# Redesigning a nanobody against a PCI domain-containing protein

The target was a PCI domain-containing protein from Pentapetalae, possibly a single domain of it.

Target sequence: MDMHIELYYCRFEAFKILAKNYLNLDSHLLLGEIETLLEETNMTPADVAENLMVKDGVDGSLKGLIRALEQMKLNQHSDEQEKEINK

Starting nanobody, numbered sequentially along the chain: EVQLVESGGGLVQAGGSLGLSCSASGLDLDYYSMGWYRQAPGKQREFVARIYTLGTAIYADTVKGRFTISRDNAKNTVYLQMNSLKPEDTAVYYCSSYGYGTPSYWGQGTLVTVSS

Structure prediction before any mutation:
């Protein structure tokens, strides 16, 4: 476990803390997608928290975060990130 | 229970096209990203394409520009359109759904054979 690297970019464990704090959320069907996208992208915890604060209900907040993460994935334009998932 | 069933595989000549389908049951595609993987004989399973829940699609370099992944959530089905096929595309193609960072459910696979 590499705790120092995760302090710069939000990984799933940190996201779960933020989701509990801001949405009072313990589980949701979209969490698997969020876990994947957080591992494939480099979003800070502050930016994750900002996306979770959008007032659209739990589903709306999670989809807003997913939309932002999908945009980041597109902006990368690289198969290098996909090679890490291909297992 | 979750079930992914691929169809559409077969024999096709190099340069030809083939469309694959993946029917899902037991999960709602509105909440899952889906992917296609392939495994040629004696090789490891490799990534082909993925489509995220909001429609963003990504591809392995080896298939970019030739393959298109799409989804029809009303039919709970994912598609892989394969054009300009090459013998090296010969493989068993697997549909997958993602959960918690990795592919979690897999179909049985459908064989695609590309002859020269």
């Amino acid at each position: 476990m590499d705790m120092h690297i995760e302090l710069y970019y939000c990984r799933f464990e940190a996201f779960k803390i933020l989701a509990k704090n801001y949405l009072n959320l313990d589980s949701h069907l979209l969490l698997g997608e969020i876990e994947t996208l957080l591992e494939e992208t480099n979003m800070t915890p502050a930016d994750v928290a900002e996306n979770l604060m959008v007032k659209d209900g739990v589903d709306g907040s999670l989809k807003g975060l997913i939309r932002a993460l999908e945009q980041m994935k597109l902006n990368q334009h690289s198969d290098e990130q996909e090679k890490e998932i291909n297992k | 229970e979750v079930q992914l069933v691929e169809s559409g595989g077969g024999l096709v000549q190099a340069g030809g096209s083939l469309g694959l389908s993946c029917s899902a049951s037991g999960l709602d595609l509105d909440y899952y990203s889906m992917g296609w993987y392939r495994q040629a004989p004696g090789k490891q399973r490799e990534f082909v394409a993925r489509i995220y829940t909001l429609g963003t699609a990504i591809y392995a370099d080896t298939v970019k520009g030739r393959f298109t992944i799409s989804r029809d959530n009303a039919k709970n089905t994912v598609y892989l359109q394969m054009n300009s096929l090459k013998p090296e595309d010969t493989a068993v193609y697997y549909c997958s759904s993602y959960g918690y960072g990795t592919p979690s459910y897999w179909g049985q696979g459908t064989l695609v054979t590309v002859s020269s």

All structures and binding outcomes here were computed, and experiments might show something different.

## Arginine in place of Ser33

In the Arg33 variant, predicted recognition of the target was poorer than in the parent, the best design so far and here the starting nanobody. Ser33, in the binder's CDR1 loop, had hydrogen-bonded to target Glu33. Arginine can pair with glutamate, but this design had no reliable pose to show why it fell short.

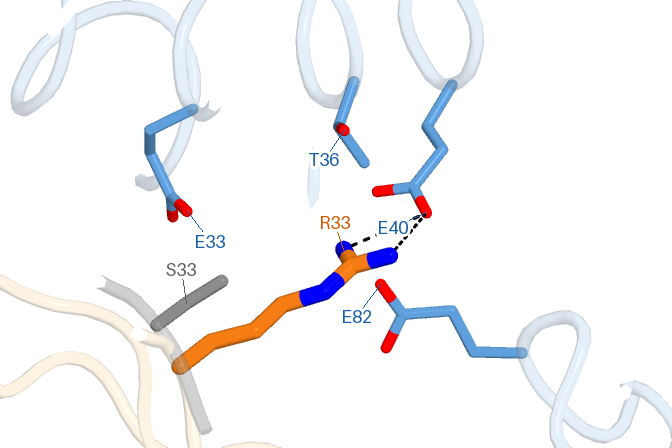
Arginine (orange) in place of Ser33 (gray), with target Glu33, Thr36 and Glu40 (blue). Only one of the repeated predictions is pictured each time, with dashes for its possible hydrogen bonds; a bond that most other predictions lack is treated as absent in the text.

## Leucine in place of Tyr31, lysine in place of Tyr59

Against the target, the Leu31/Lys59 variant was predicted to perform worse than the parent. Tyr31 in CDR1 had rested against target Leu29 and Leu30, whereas Tyr59 in CDR2 had no stable contact. Losing the aromatic ring beside those leucines may have mattered, but the new pose was uncertain and neither change was tested alone.

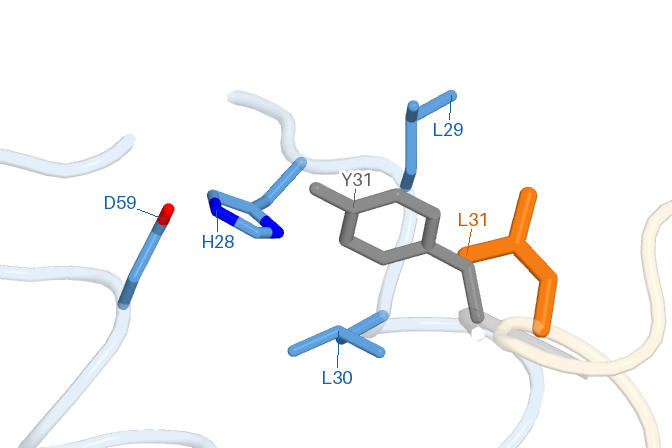
Leucine in place of Tyr31, with target Leu29 and Leu30.

## Asparagine in place of both Tyr31 and Tyr32

The double asparagine variant's modelled binding underperformed the parent's. Tyr31 had covered target Leu29 and Leu30, and its CDR1 neighbour Tyr32 had grazed the first of these. Small polar amides probably suited this hydrophobic patch poorly, although no dependable pose emerged to confirm it.

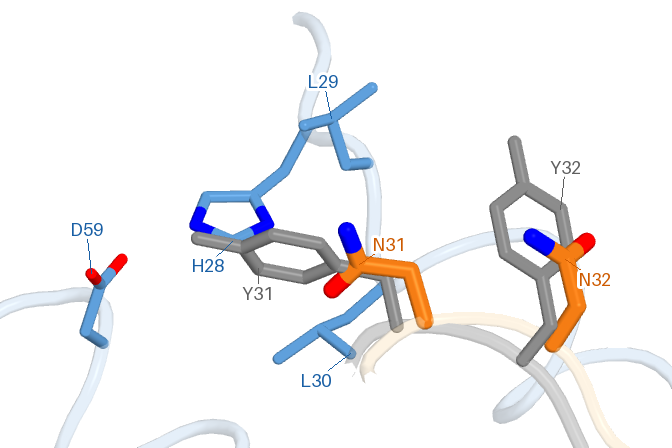
Asparagine in place of Tyr31 and Tyr32, with target Leu29 and Leu30.

## Tyrosine in place of Ser33, aspartate in place of Tyr52, threonine in place of Tyr59

In the predictions, this triple mutant looked like a step backward. Tyr52 in CDR2 had lain against target Glu33, Leu37 and Glu70 and hydrogen-bonded to target Glu40. Aspartate may have been repelled by those glutamates, and tyrosine may have crowded the site of Ser33. The design could not be placed reliably, leaving the cause open.

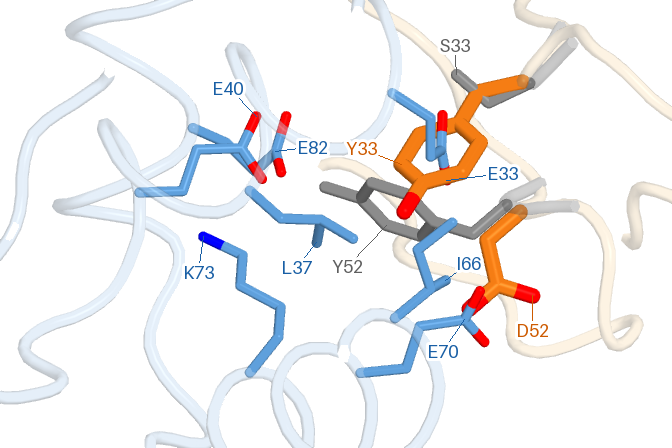
Aspartate in place of Tyr52 and tyrosine in place of Ser33, overlaid on the parent's pose, with target Glu33, Leu37, Glu40 and Glu70.

## Arginine in place of Ser33, alanine in place of Gly99

In the Arg33/Ala99 variant, predicted recognition was improved over the parent. Where serine had offered a hydrogen bond, the long, positively charged arginine formed salt bridges with target Glu33 and Glu40. The pose shifted: binder Thr53 gained a hydrogen bond to target Glu70, and binder Leu54 reached target Lys63. Meanwhile, binder Tyr52 lost its bond to target Glu40, and binder Tyr100 left target Gly32.

Position 99 in CDR3 made no lasting contact before or after, yet arginine had failed without the alanine. Being less flexible than glycine, alanine may have steadied the loop in a shape that accommodated Arg33. Both changes were carried forward.

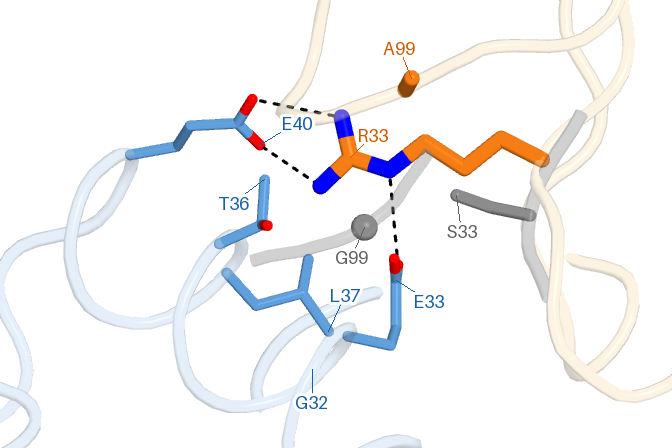
Arginine in place of Ser33 and alanine in place of Gly99, with target Glu33, Thr36 and Glu40.

## Tyrosine in place of Ile58

Against the target, the Tyr58 variant was predicted to perform far worse than the new parent. In the shifted pose, Ile58 of CDR2 had nestled against target Leu74 and His77. The variant found no convincing placement, perhaps because the ring was too large for that site.

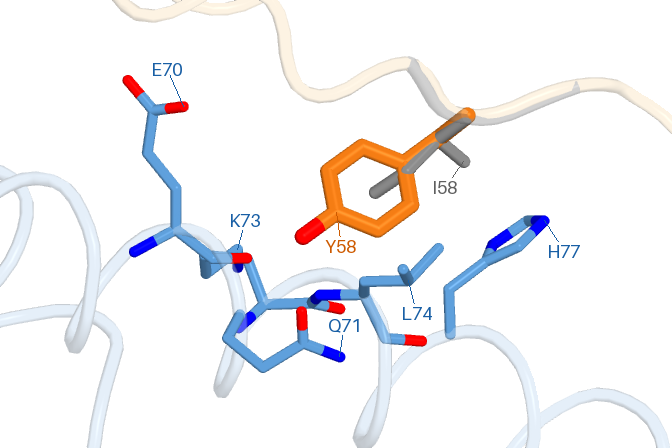
Tyrosine in place of Ile58, overlaid on the parent's pose, with target Leu74 and His77.

## Valine in place of Leu54

The Val54 variant's computed binding fell far below the parent's. Leu54 in CDR2 had fitted against Lys63, Ile66, Arg67 and Glu70 along a target helix, with a backbone hydrogen bond to that glutamate. Valine is also hydrophobic, but it is shorter and branches nearer the backbone. The loss of a clear pose suggested that reach and shape mattered here.

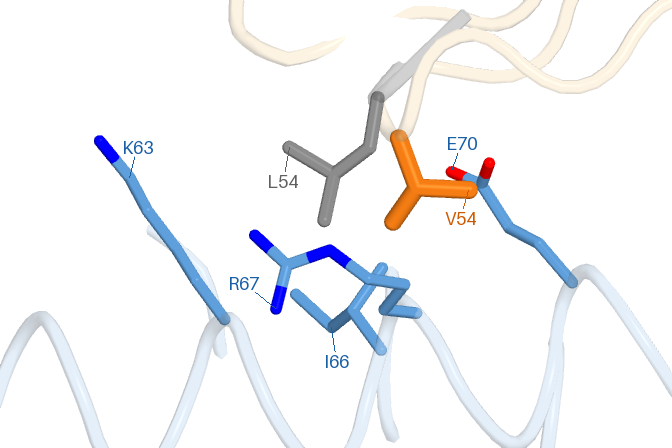
Valine in place of Leu54, overlaid on the parent's pose, with target Lys63, Ile66, Arg67 and Glu70.

## Proline in place of Tyr31, tryptophan in place of Tyr52

As modelled, the Pro31/Trp52 mutant looked like a large step backward. Tyr31 had contacted target Leu29 and Leu30, and Tyr52 target Leu37, Glu70 and Lys73. Proline could have distorted CDR1, or tryptophan could have overfilled its site, but the structure was too uncertain to say.

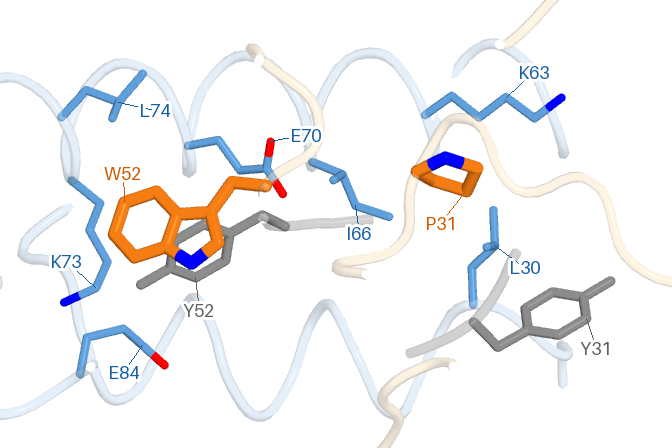
Proline in place of Tyr31 and tryptophan in place of Tyr52, with target Leu30, Glu70 and Lys73.

## Proline in place of Asp30, glutamine in place of Leu54

In the Pro30/Gln54 variant, predicted recognition was far poorer than in the parent, and no trustworthy pose remained. Asp30 in CDR1 had only brushed target Leu30. A polar amide on the helix surface that Leu54 had covered was a plausible cause, though proline's backbone restriction could also have contributed.

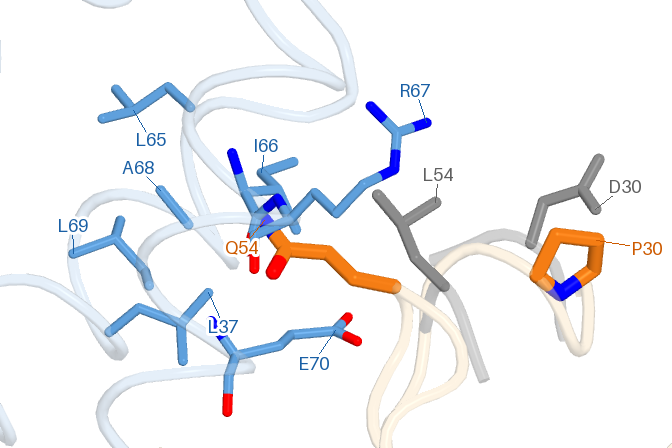
Proline in place of Asp30 and glutamine in place of Leu54, overlaid on the parent's pose, with target Ile66, Arg67 and Glu70.

## Histidine in place of Leu54, serine in place of Thr56

Against the target, the His54/Ser56 variant was expected to perform far worse than the parent. Thr56 in CDR2 had hydrogen-bonded to target Glu70 and leaned against it and target Leu74. Serine kept the hydroxyl but lacked the methyl group, while histidine replaced leucine with a flat, polar ring. Either might have loosened the packing and left the pose ill-defined.

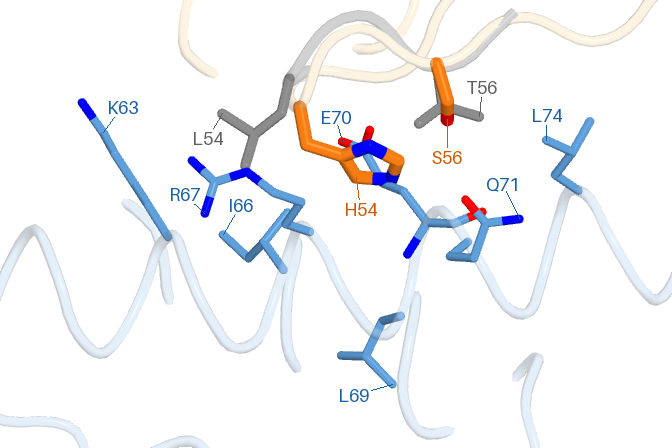
Histidine in place of Leu54 and serine in place of Thr56, overlaid on the parent's pose, with target Ile66, Glu70 and Leu74.

## Glutamine in place of Arg33, serine in place of Thr56

The Gln33/Ser56 variant's predicted binding greatly underperformed the parent's, with no settled pose. Neutral glutamine could not reproduce the salt bridges to target Glu33 and Glu40. That was a likely cost, but it could not be separated from the effect of trimming Thr56.

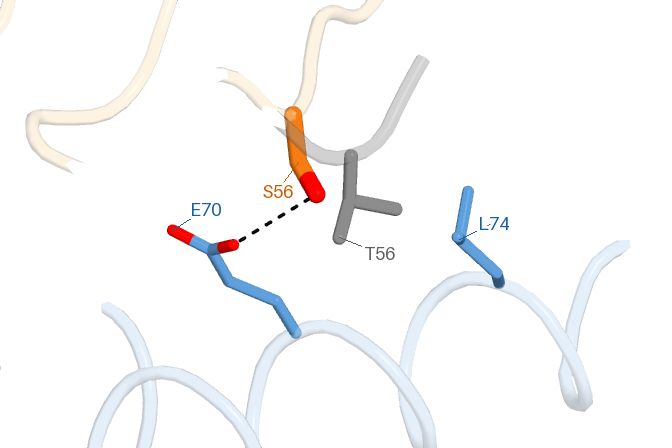
Serine in place of Thr56, with target Glu70 and Leu74.

## Threonine in place of Asp28, arginine in place of Leu54

The Thr28/Arg54 mutant looked like a major setback in the calculations. Asp28 in CDR1 had made no consistent contact, whereas Leu54 had sat beside target Lys63 and Arg67. Arginine there may have brought both crowding and charge repulsion, although its position remained unresolved.

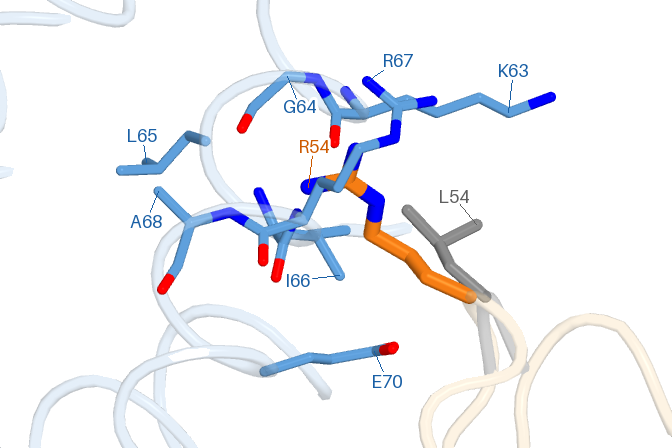
Arginine in place of Leu54, overlaid on the parent's pose, with target Lys63, Ile66 and Arg67.

## Phenylalanine in place of Tyr52

In the Phe52 variant, predicted recognition was far poorer than in the parent, and the complex could not be modelled with confidence. The change removed only a hydroxyl from the ring that lay against target Leu37, Glu70 and Lys73. Because the hydrogen bond to target Glu40 was already gone, the contacts did not explain the loss.

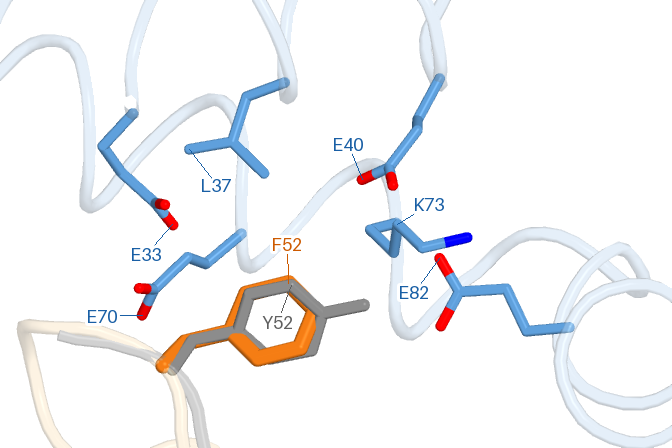
Phenylalanine in place of Tyr52, with target Leu37, Glu40, Glu70 and Lys73.

## Asparagine in place of Arg50, leucine in place of Ile58, histidine in place of Tyr100

Against the target, this triple variant was predicted to perform better than the parent. Arg50 in CDR2 had already lost its original salt bridges to target Glu33 and Glu40, and asparagine was likewise unengaged. Leu58 kept isoleucine's contacts with target Leu74 and His77, while His100 in CDR3, like the tyrosine before it, only skimmed target Thr36.

The new contact was a backbone hydrogen bond between binder Tyr59 and target Gln81. Leucine's different branching may have let its neighbour settle closer, but no single change could be credited. All three were carried forward.

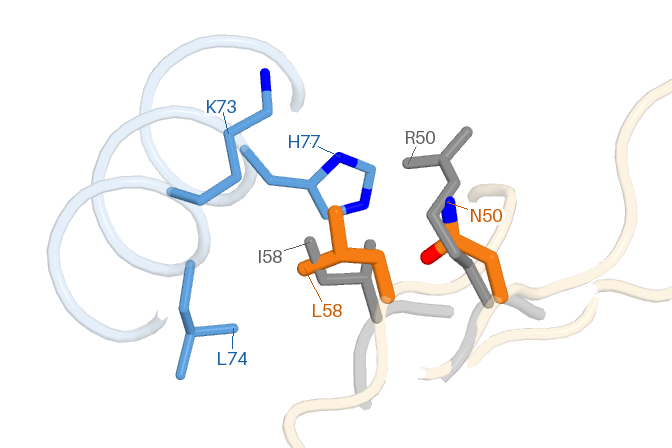
Leucine in place of Ile58 and asparagine in place of Arg50, with target Lys73, Leu74 and His77.

## Threonine in place of Tyr31, asparagine in place of Leu54

The Thr31/Asn54 variant's modelled binding fell far short of the new parent's. Smaller, polar side chains replaced those that had covered target Leu29 and Leu30 and the helix around target Ile66. No credible pose resulted, consistent with lost hydrophobic packing at either site or both.

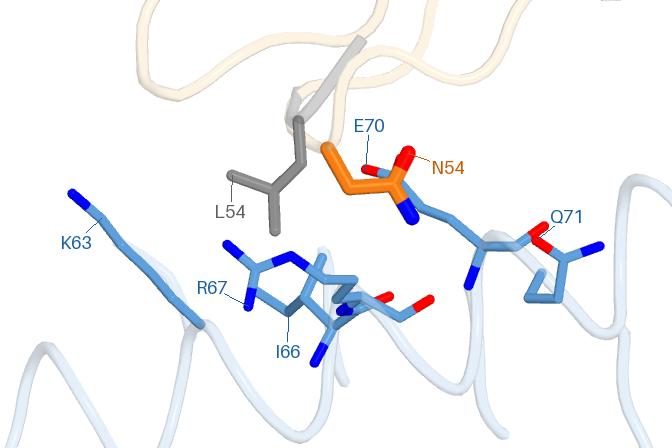
Asparagine in place of Leu54, overlaid on the parent's pose, with target Ile66, Arg67 and Glu70.

## Aspartate in place of both Tyr31 and Leu54

In the predictions, the double aspartate mutant looked like a long step backward and lacked a well-defined pose. Burying carboxylates against the same patches would have cost them their hydration. Asp54 may also have been repelled by target Glu70, despite the nearby target Lys63 and Arg67.

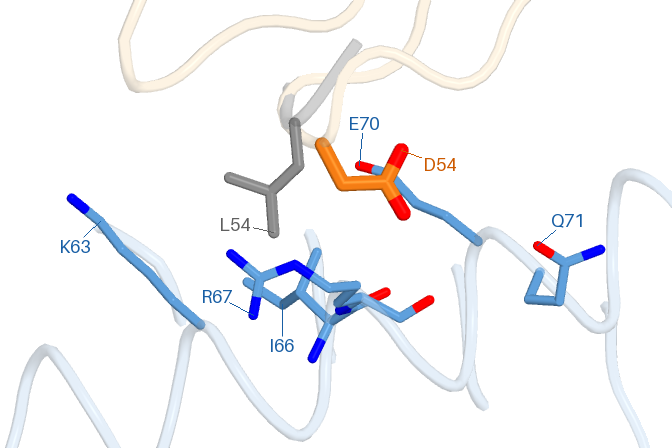
Aspartate in place of Leu54, overlaid on the parent's pose, with target Lys63, Arg67 and Glu70.

## Phenylalanine in place of Tyr52, revisited

In this Phe52 variant, predicted recognition was improved over the parent, and the change was kept. Phenylalanine preserved the ring's contacts with target Leu37, Glu70 and Lys73. The same change had done badly before Asn50, Leu58 and His100 were present, so its value apparently depended on the surrounding sequence. The contacts alone did not explain the reversal.

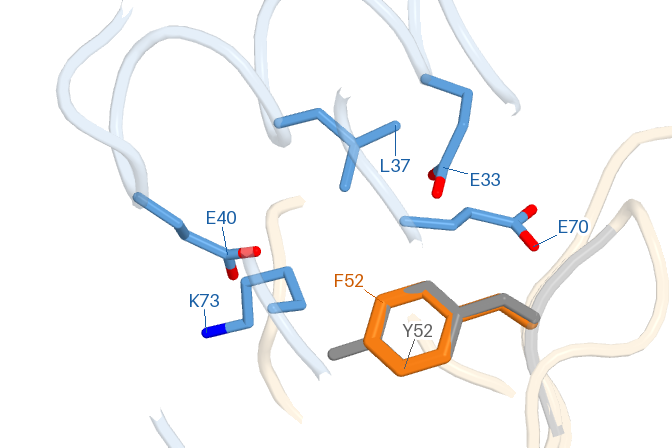
Phenylalanine in place of Tyr52, with target Leu37, Glu70 and Lys73.

## Leucine in place of Phe52, serine in place of Ala57, proline in place of Leu58

Against the target, this CDR2 variant was predicted to perform far worse than the parent. Leu52 no longer reached target Leu37, and Ser57 lost alanine's light touch on target Leu74. Pro58 gave up target Leu74 and His77 for a glancing contact with target Lys73.

Hydrogen bonds also disappeared between binder Thr53 and target Glu70, and between binder Tyr59 and target His77 and Gln81. Binder Arg33 came near the like-charged target Lys73. Together, the changes appeared to have unseated much of CDR2.

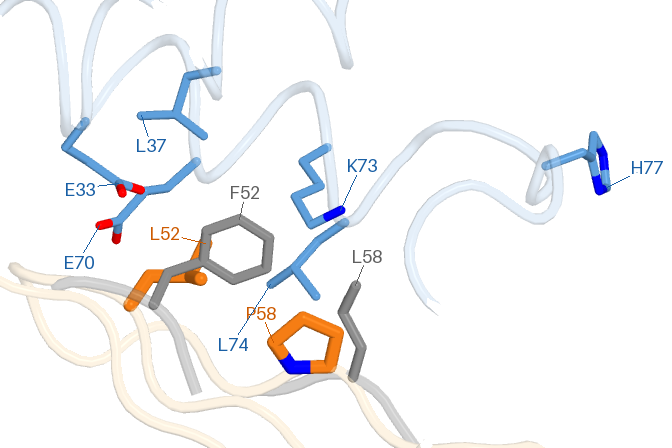
Leucine in place of Phe52 and proline in place of Leu58, with target Leu37, Lys73, Leu74 and His77.

## Tyrosine in place of Leu58

The Tyr58 variant's computed binding greatly underperformed the parent's, and its placement was uncertain. Tyrosine had now failed as a replacement for both isoleucine and leucine, suggesting that the site beside target Leu74 and His77 favored a medium-sized aliphatic side chain.

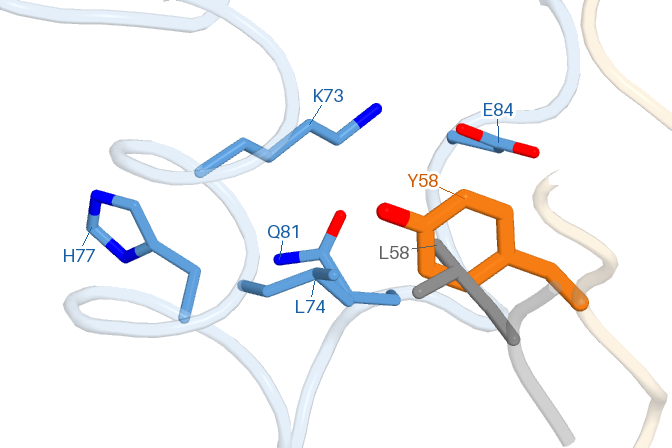
Tyrosine in place of Leu58, with target Leu74, His77 and Gln81.

## The final design and what the predictions favored

The best design carried Arg33, Asn50, Phe52, Leu58, Ala99 and His100. It was predicted to bind far better than the starting nanobody, with moderate confidence in the modelled interface.

Final sequence: EVQLVESGGGLVQAGGSLGLSCSASGLDLDYYRMGWYRQAPGKQREFVANIFTLGTALYADTVKGRFTISRDNAKNTVYLQMNSLKPEDTAVYYCSSYAHGTPSYWGQGTLVTVSS

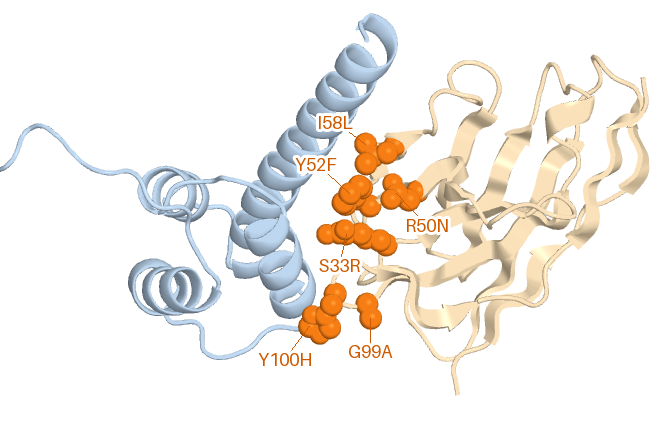
The final complex, with the target pale blue, the binder pale orange and the changed side chains as orange spheres.

The predictions favored a binder that laid CDR2 along the target helix running through Lys63 to Gln81. Binder position 54 wanted leucine, since every design replacing it did far worse, although only valine was tested alone. Position 58 suited leucine or isoleucine. Position 52 suited a single aromatic ring, with the choice between tyrosine and phenylalanine depending on the rest of the sequence. In CDR1, Tyr31 covered target Leu29 and Leu30, though its importance was never isolated.

Polar contacts supported this packing. Binder Arg33 paired with target Glu33 and Glu40, but helped only when accompanied by Ala99. Binder Thr53 and Thr56 hydrogen-bonded to target Glu70, and binder Tyr59 made backbone hydrogen bonds with target His77 and Gln81. The nanobody's framework residues Asp61 and Lys64 also met that glutamine.

The predictions argued against shorter, polar or charged side chains at binder position 54 and against tyrosine at 58. Less directly, because the changes came in combination, they also discouraged proline at 58, trimming Thr56, replacing Tyr31 and removing the charge of Arg33.